The target is a response regulator transcription factor from Eubacteriales.

Target sequence: MRRHILTIGIRGCLLNTLENTAQKEQVQIISQSSMETAEWLLAHRRFAVVICDLELFLQRTPNFLNEIRQQPPYIIVIGNAGTKYDWRVEDDADLFLSYQTPLSKLWAIITSALSSRADD

Starting binder: MSEEEKERLRKIFSKLVPEFYAEMKRRGIVLKNFEDAWDWMLDFISERGLADNKDYFEIIYELLKKAWNA

Backbone model:
Amino acid sequence: MRRHILTIGIRGCLLNTLENTAQKEQVQIISQSSMETAEWLLAHRRFAVVICDLELFLQRTPNFLNEIRQQPPYIIVIGNAGTKYDWRVEDDADLFLSYQTPLSKLWAIITSALSSRADD
Amino acid sequence: MSEEEKERLRKIFSKLVPEFYAEMKRRGIVLKNFEDAWDWMLDFISERGLADNKDYFEIIYELLKKAWNA
Repeated sequence: MRRHILTIGIRGCLLNTLENTAQKEQVQIISQSSMETAEWLLAHRRFAVVICDLELFLQRTPNFLNEIRQQPPYIIVIGNAGTKYDWRVEDDADLFLSYQTPLSKLWAIITSALSSRADD
Repeated sequence: MSEEEKERLRKIFSKLVPEFYAEMKRRGIVLKNFEDAWDWMLDFISERGLADNKDYFEIIYELLKKAWNA
């Protein structure tokens, strides 16, 4: 089974760089701009890693949470430094990072998560 | 989305499924089961730059599933 990463609300240079790096590593990125479409995709296929923009993650619904509980991906949330959110948000994801996080660190985290879930 | 819009999209996407199967054959890819077919179809959709749209995915999923079970 090929390894797939779902990105939600990740845009611009970061998305382009992730896509280029993933291509070299034979990893597919499925990029979405909305939680609604991401929720549908999670109901219809398995993802090893989900990378979600914090502002969109704050809009997550109970149904989204139910879908990720069925076959849990490793969930990385990326946001701007200083963004405030309810402490309970931290229970729904595996890691919170800033957009200033170096790509090499982000990719190392992604690679580790993919290795842990290799046959998904 | 209205039923008229859905039917228009089904018409447009109905050609996508035969194109997909032809491309899988051209690449020498054997589709093991429907989950495998859907995984490859998602890659095929992405390669063609199709919009990030739930209704598109839903319609294509249904069309592929129908063709798979035919």

All structures here, and all verdicts on whether a change helps, hurts or maintains binding, are computed rather than measured.

Q: With the substitutions D39P and K54R, does the binder hold onto the target as well as before?

A: No, it is predicted to hold on less well. Neither design can be placed reliably on the target, so contacts offer no explanation. Proline may disturb the binder's second helix, but its effect cannot be separated from that of K54R in the third.

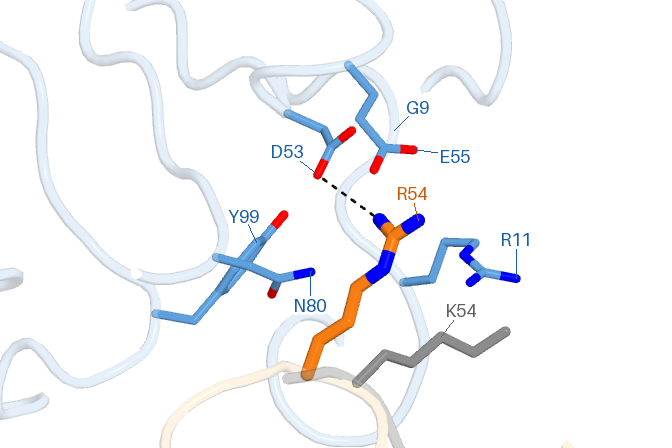
K54R near target R11, D53 and Y99, with the old binder overlaid on the new pose, the old side chain gray, the new one orange and target residues blue. Throughout, dashed lines are the polar contacts of just the one model drawn; the text follows the consensus of the predictions, so the two can differ.

Q: Does the D43Q, K54M variant bind less well than the incumbent, the best design so far?

A: Yes, predicted binding is weaker. Helix 2 loses a negative charge and helix 3 a positive one, with no dependable pose to show which matters.

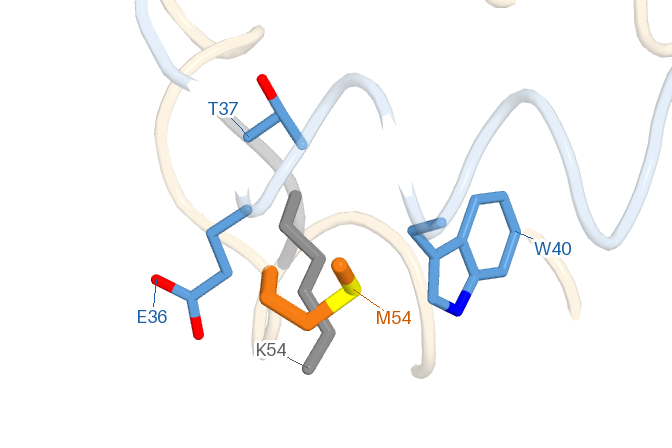
K54M beside target E36, T37 and W40.

Q: Does K54F alone leave binding better or worse?

A: Worse, by prediction. The pose remains uncertain, but this single substitution suggests that binder position 54 suits a flexible, charged lysine better than an aromatic ring.

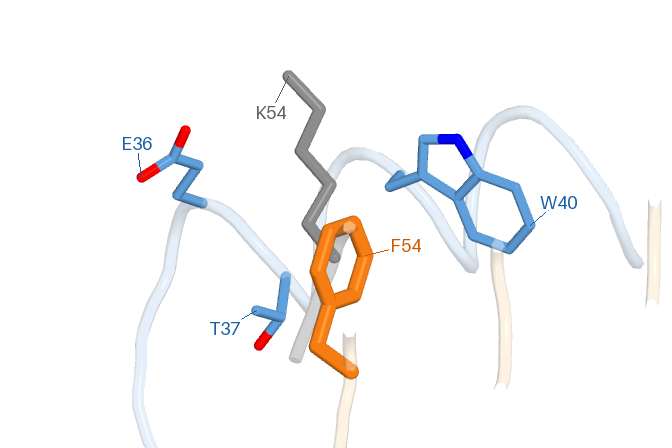
K54F with target E36, T37 and W40.

Q: How would binding shift if the binder took on F57K?

A: It is expected to weaken. A hydrophobic ring in helix 3 gives way to a charged chain, which might cost packing, though no trustworthy contacts confirm this.

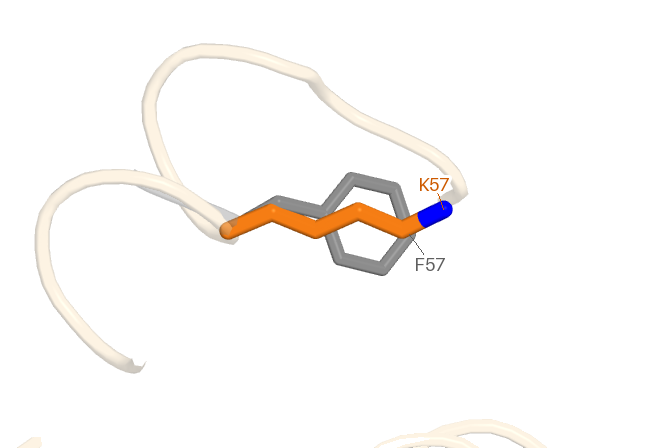
F57K, with the old binder overlaid on the new pose and no target residue near enough to draw.

Q: Does the D52L, I60L variant keep its hold on the target?

A: Yes, it is predicted to hold about as well. Leucines in the binder's loop and third helix leave the pose unresolved, and neither is kept.

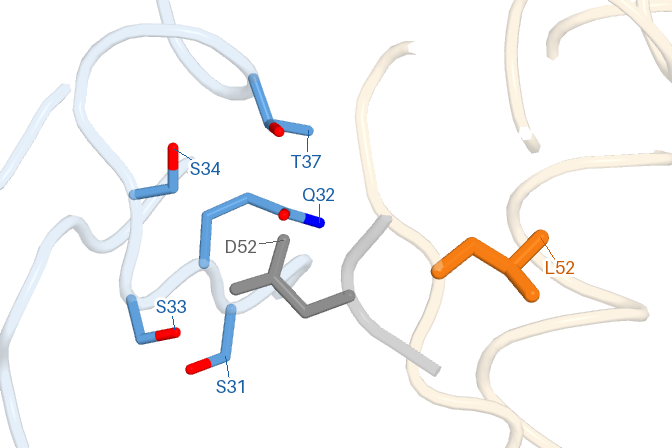
D52L near target Q32, S33 and T37.

Q: Does the K54N variant bind less well than the incumbent?

A: Yes, modelled binding drops, again without a reliable pose. Polar asparagine, like phenylalanine, falls short of lysine, so length or charge may matter here.

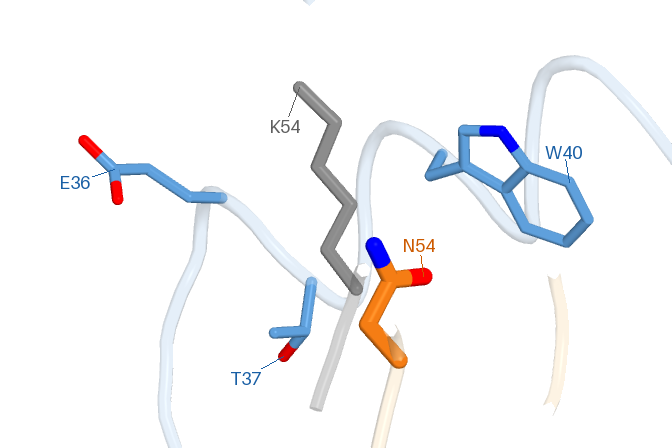
K54N alongside target E36, T37 and W40.

Q: Is binding better or worse with W40Y in the binder?

A: Neither; predicted binding looks about equal. Helix 2 seems to tolerate the smaller aromatic, though its contacts are unknown. The starting design remains the incumbent.

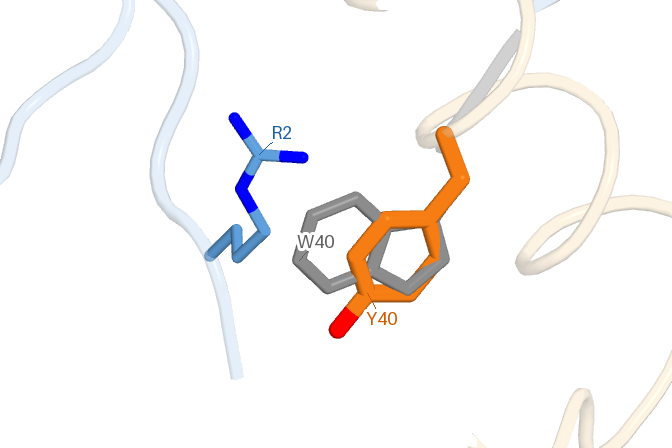
Binder W40Y near target R2.

Q: How would S46K shift binding?

A: It is predicted to strengthen it, and the binder now takes a well-defined position. Its new lysine in helix 2 forms a salt bridge with target E19 and a hydrogen bond to the backbone of target I29. Lysine probably supplies reach and positive charge that serine lacks. S46K is carried forward.

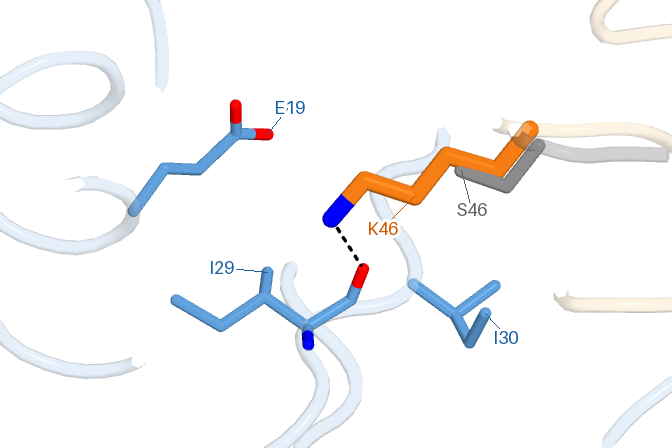
S46K with target E19, I29 and I30.

Q: With E35M and E58R added, does the binder hold on as well as before?

A: No, its predicted hold is far weaker. In the incumbent, E35 in helix 2 has no lasting target contact, while E58 in helix 3 lies against target W40 and hydrogen-bonds to it. The variant cannot be placed reliably. Arginine cannot accept a hydrogen bond from tryptophan as glutamate can, which may contribute, but neither substitution is tested alone.

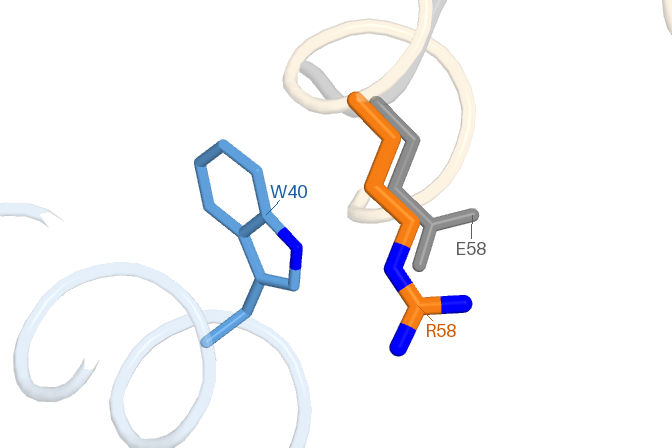
E58R beside target W40.

Q: Does the A51T, Y61F variant bind less well than the incumbent?

A: No, it is predicted to bind better, and both substitutions are kept. Binder loop position 51 makes no consistent contact before or after. In helix 3, F61 rests against target W40 and H44 as tyrosine does, while binder E58 loses its hydrogen bond to target W40. These contacts do not explain the gain.

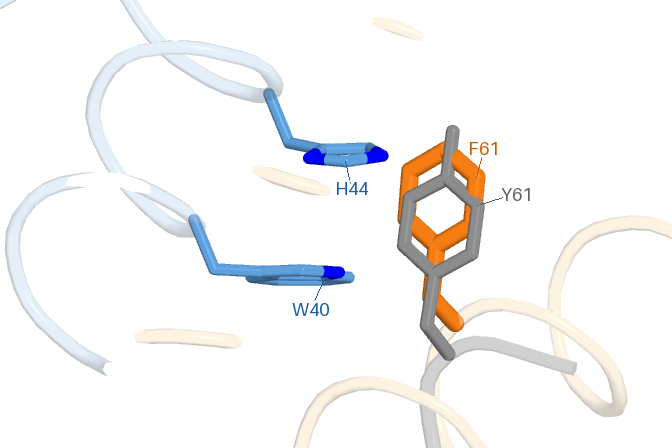
Y61F with target W40 and H44.

Q: Do D43S and D52Y leave binding better or worse?

A: Far worse, by prediction. Binder D43 packs against target R2 and Q28, forms a salt bridge with R2, and hydrogen-bonds to H4 and Q28. Serine offers only hydrogen bonds to R2 and Q28. In the binder's loop, D52 nestles against target Q32 and S33, hydrogen-bonding to the latter's backbone and side chain, whereas tyrosine merely grazes Q32 and T37.

New contacts from binder L42 to target I30 and from binder K54 to target T37 do not compensate. Aspartates appear to suit these polar patches, though each one's share is unknown.

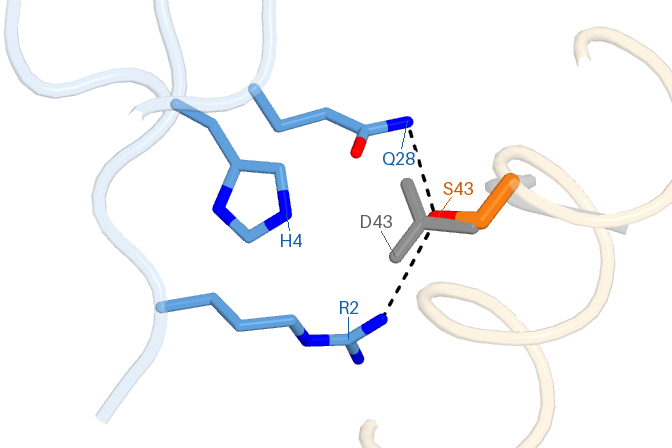
D43S among target R2, H4 and Q28.

Q: How would binding shift with F57L and F61Y?

A: It is expected to strengthen greatly. In helix 3, L57 keeps phenylalanine's packing against target W40 and L41 but gives up T37. The restored Y61 still meets target W40 and H44, and binder T51 gains a backbone hydrogen bond to target Q32. The smaller leucine may let the helix and loop settle better, but this round does not isolate it. The variant becomes the incumbent.

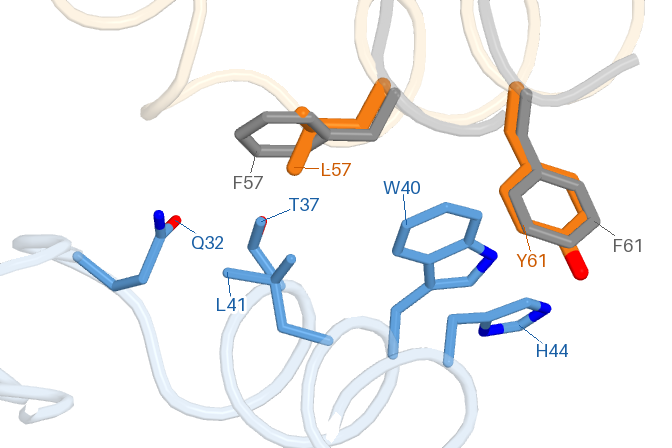
F57L and F61Y with target Q32, T37, W40, L41 and H44.

Q: Does the W38Q, D43W variant still hold on as well?

A: No, its computed hold is much poorer, and its pose becomes uncertain. In the incumbent's second helix, W38 leans on target W40 and hydrogen-bonds to the backbone of H44, while binder D43 hydrogen-bonds to target H4 and Q28. Removing a broad aromatic surface, crowding a polar site, or both could be responsible.

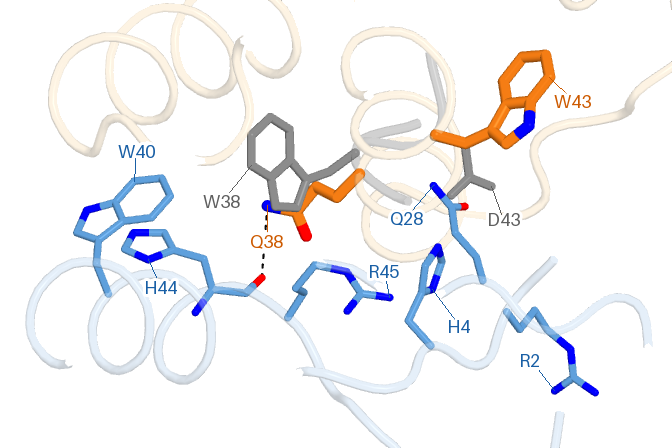
W38Q and D43W with target H4, Q28, W40 and H44.

Q: Does the E58Y, Y61E variant bind less well than the incumbent?

A: Yes, far less well in the prediction, with no clear pose. The incumbent's E58 hydrogen-bonds to target W40, and its Y61 covers target W40 and H44. Swapping them preserves composition, so where the acid and the ring sit appears to matter.

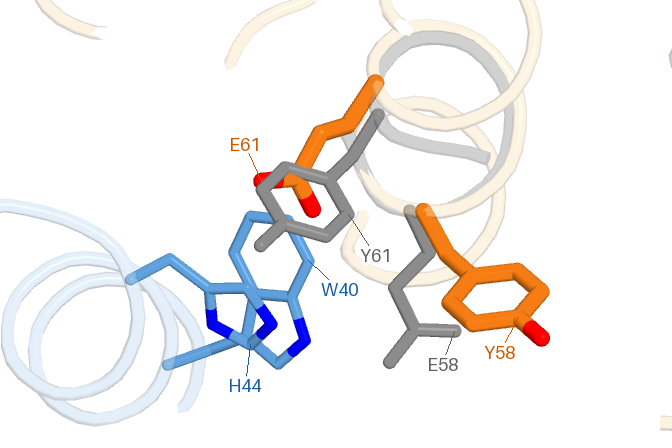
E58Y and Y61E near target W40 and H44.

Q: Is binding better or worse with E58F and Y61L?

A: Predicted binding is much worse. Binder F58 still touches target W40, and L61 still touches target W40 and H44, but glutamate's hydrogen bond and tyrosine's ring are gone. Hydrophobic contact alone seems insufficient here.

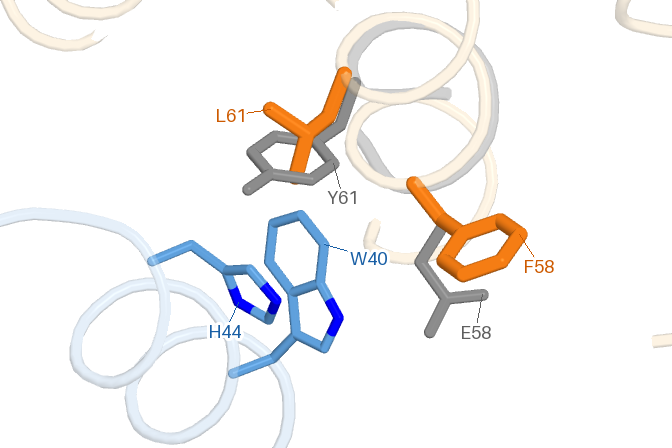
E58F and Y61L beside target W40 and H44.

Q: What would E35D and Y61K do to binding?

A: They are expected to weaken it sharply, and the variant has no reliable placement. In this incumbent, E35 forms a salt bridge with target R46, which the shorter aspartate may struggle to reach. Lysine at binder position 61 also lacks the flat ring that meets target W40 and H44. Either could contribute.

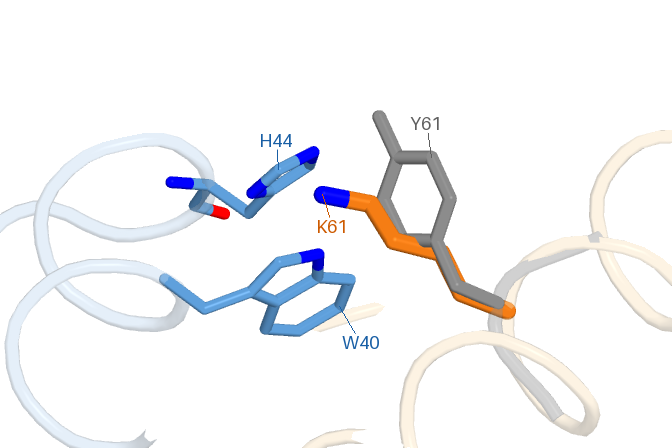
Y61K near target W40 and H44, with the variant overlaid on the earlier design's pose.

Q: Does the L57T, E58Q variant hold on as well as the incumbent?

A: No, its predicted hold is far weaker. Binder L57 packs against target W40 and L41, whereas threonine only brushes W40. Binder Q58 stays against that tryptophan but lacks glutamate's hydrogen bond. Both losses plausibly loosen helix 3 from the target.

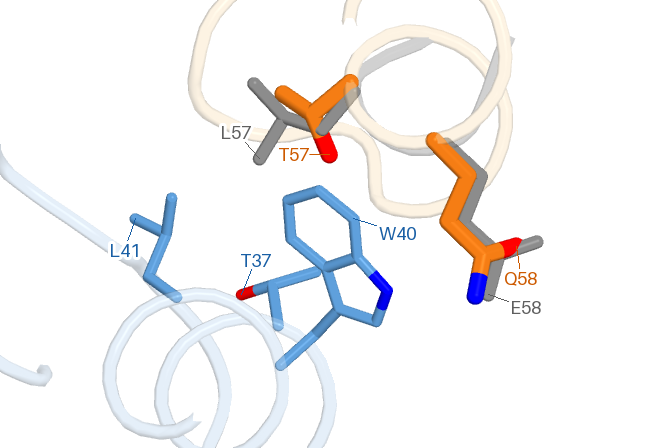
L57T and E58Q with target T37, W40 and L41.

The best design overall carries S46K, A51T and F57L, and is predicted to bind far better than the start.

Final binder: MSEEEKERLRKIFSKLVPEFYAEMKRRGIVLKNFEDAWDWMLDFIKERGLTDNKDYLEIIYELLKKAWNA

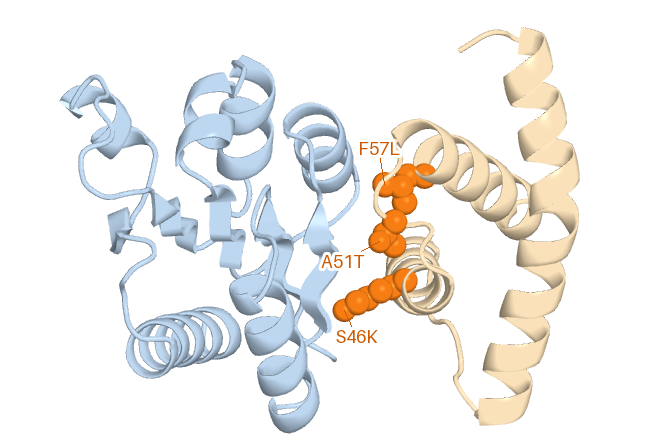
The final complex, with the target pale blue, the binder pale orange and side chains that differ from the start as orange spheres.

The predictions favor a binder that surrounds target W40, L41 and H44 with well-fitted side chains: tryptophan at binder position 38, leucines at 42 and 57, glutamate at 58 and an aromatic ring at 61.

Around that patch, they favor matched charges and hydrogen bonds. Lysine at binder position 46, reaching target E19 and the I29 backbone, is the only gain traced to a single substitution. Binder D43 meets target H4 and Q28, while the binder's T51 and D52 engage target Q32 and S33. In the final model, binder E35, D39 and K54 form salt bridges with target R46, R45 and E36, respectively.

The predictions argue against replacing binder K54, putting polar or charged residues at 57, removing the rings at 38 or 61, or giving up the acids at 43 and 58 or crowding 52 with a ring. Much of that evidence comes from paired substitutions, so it is firmer for the combinations than for each position alone.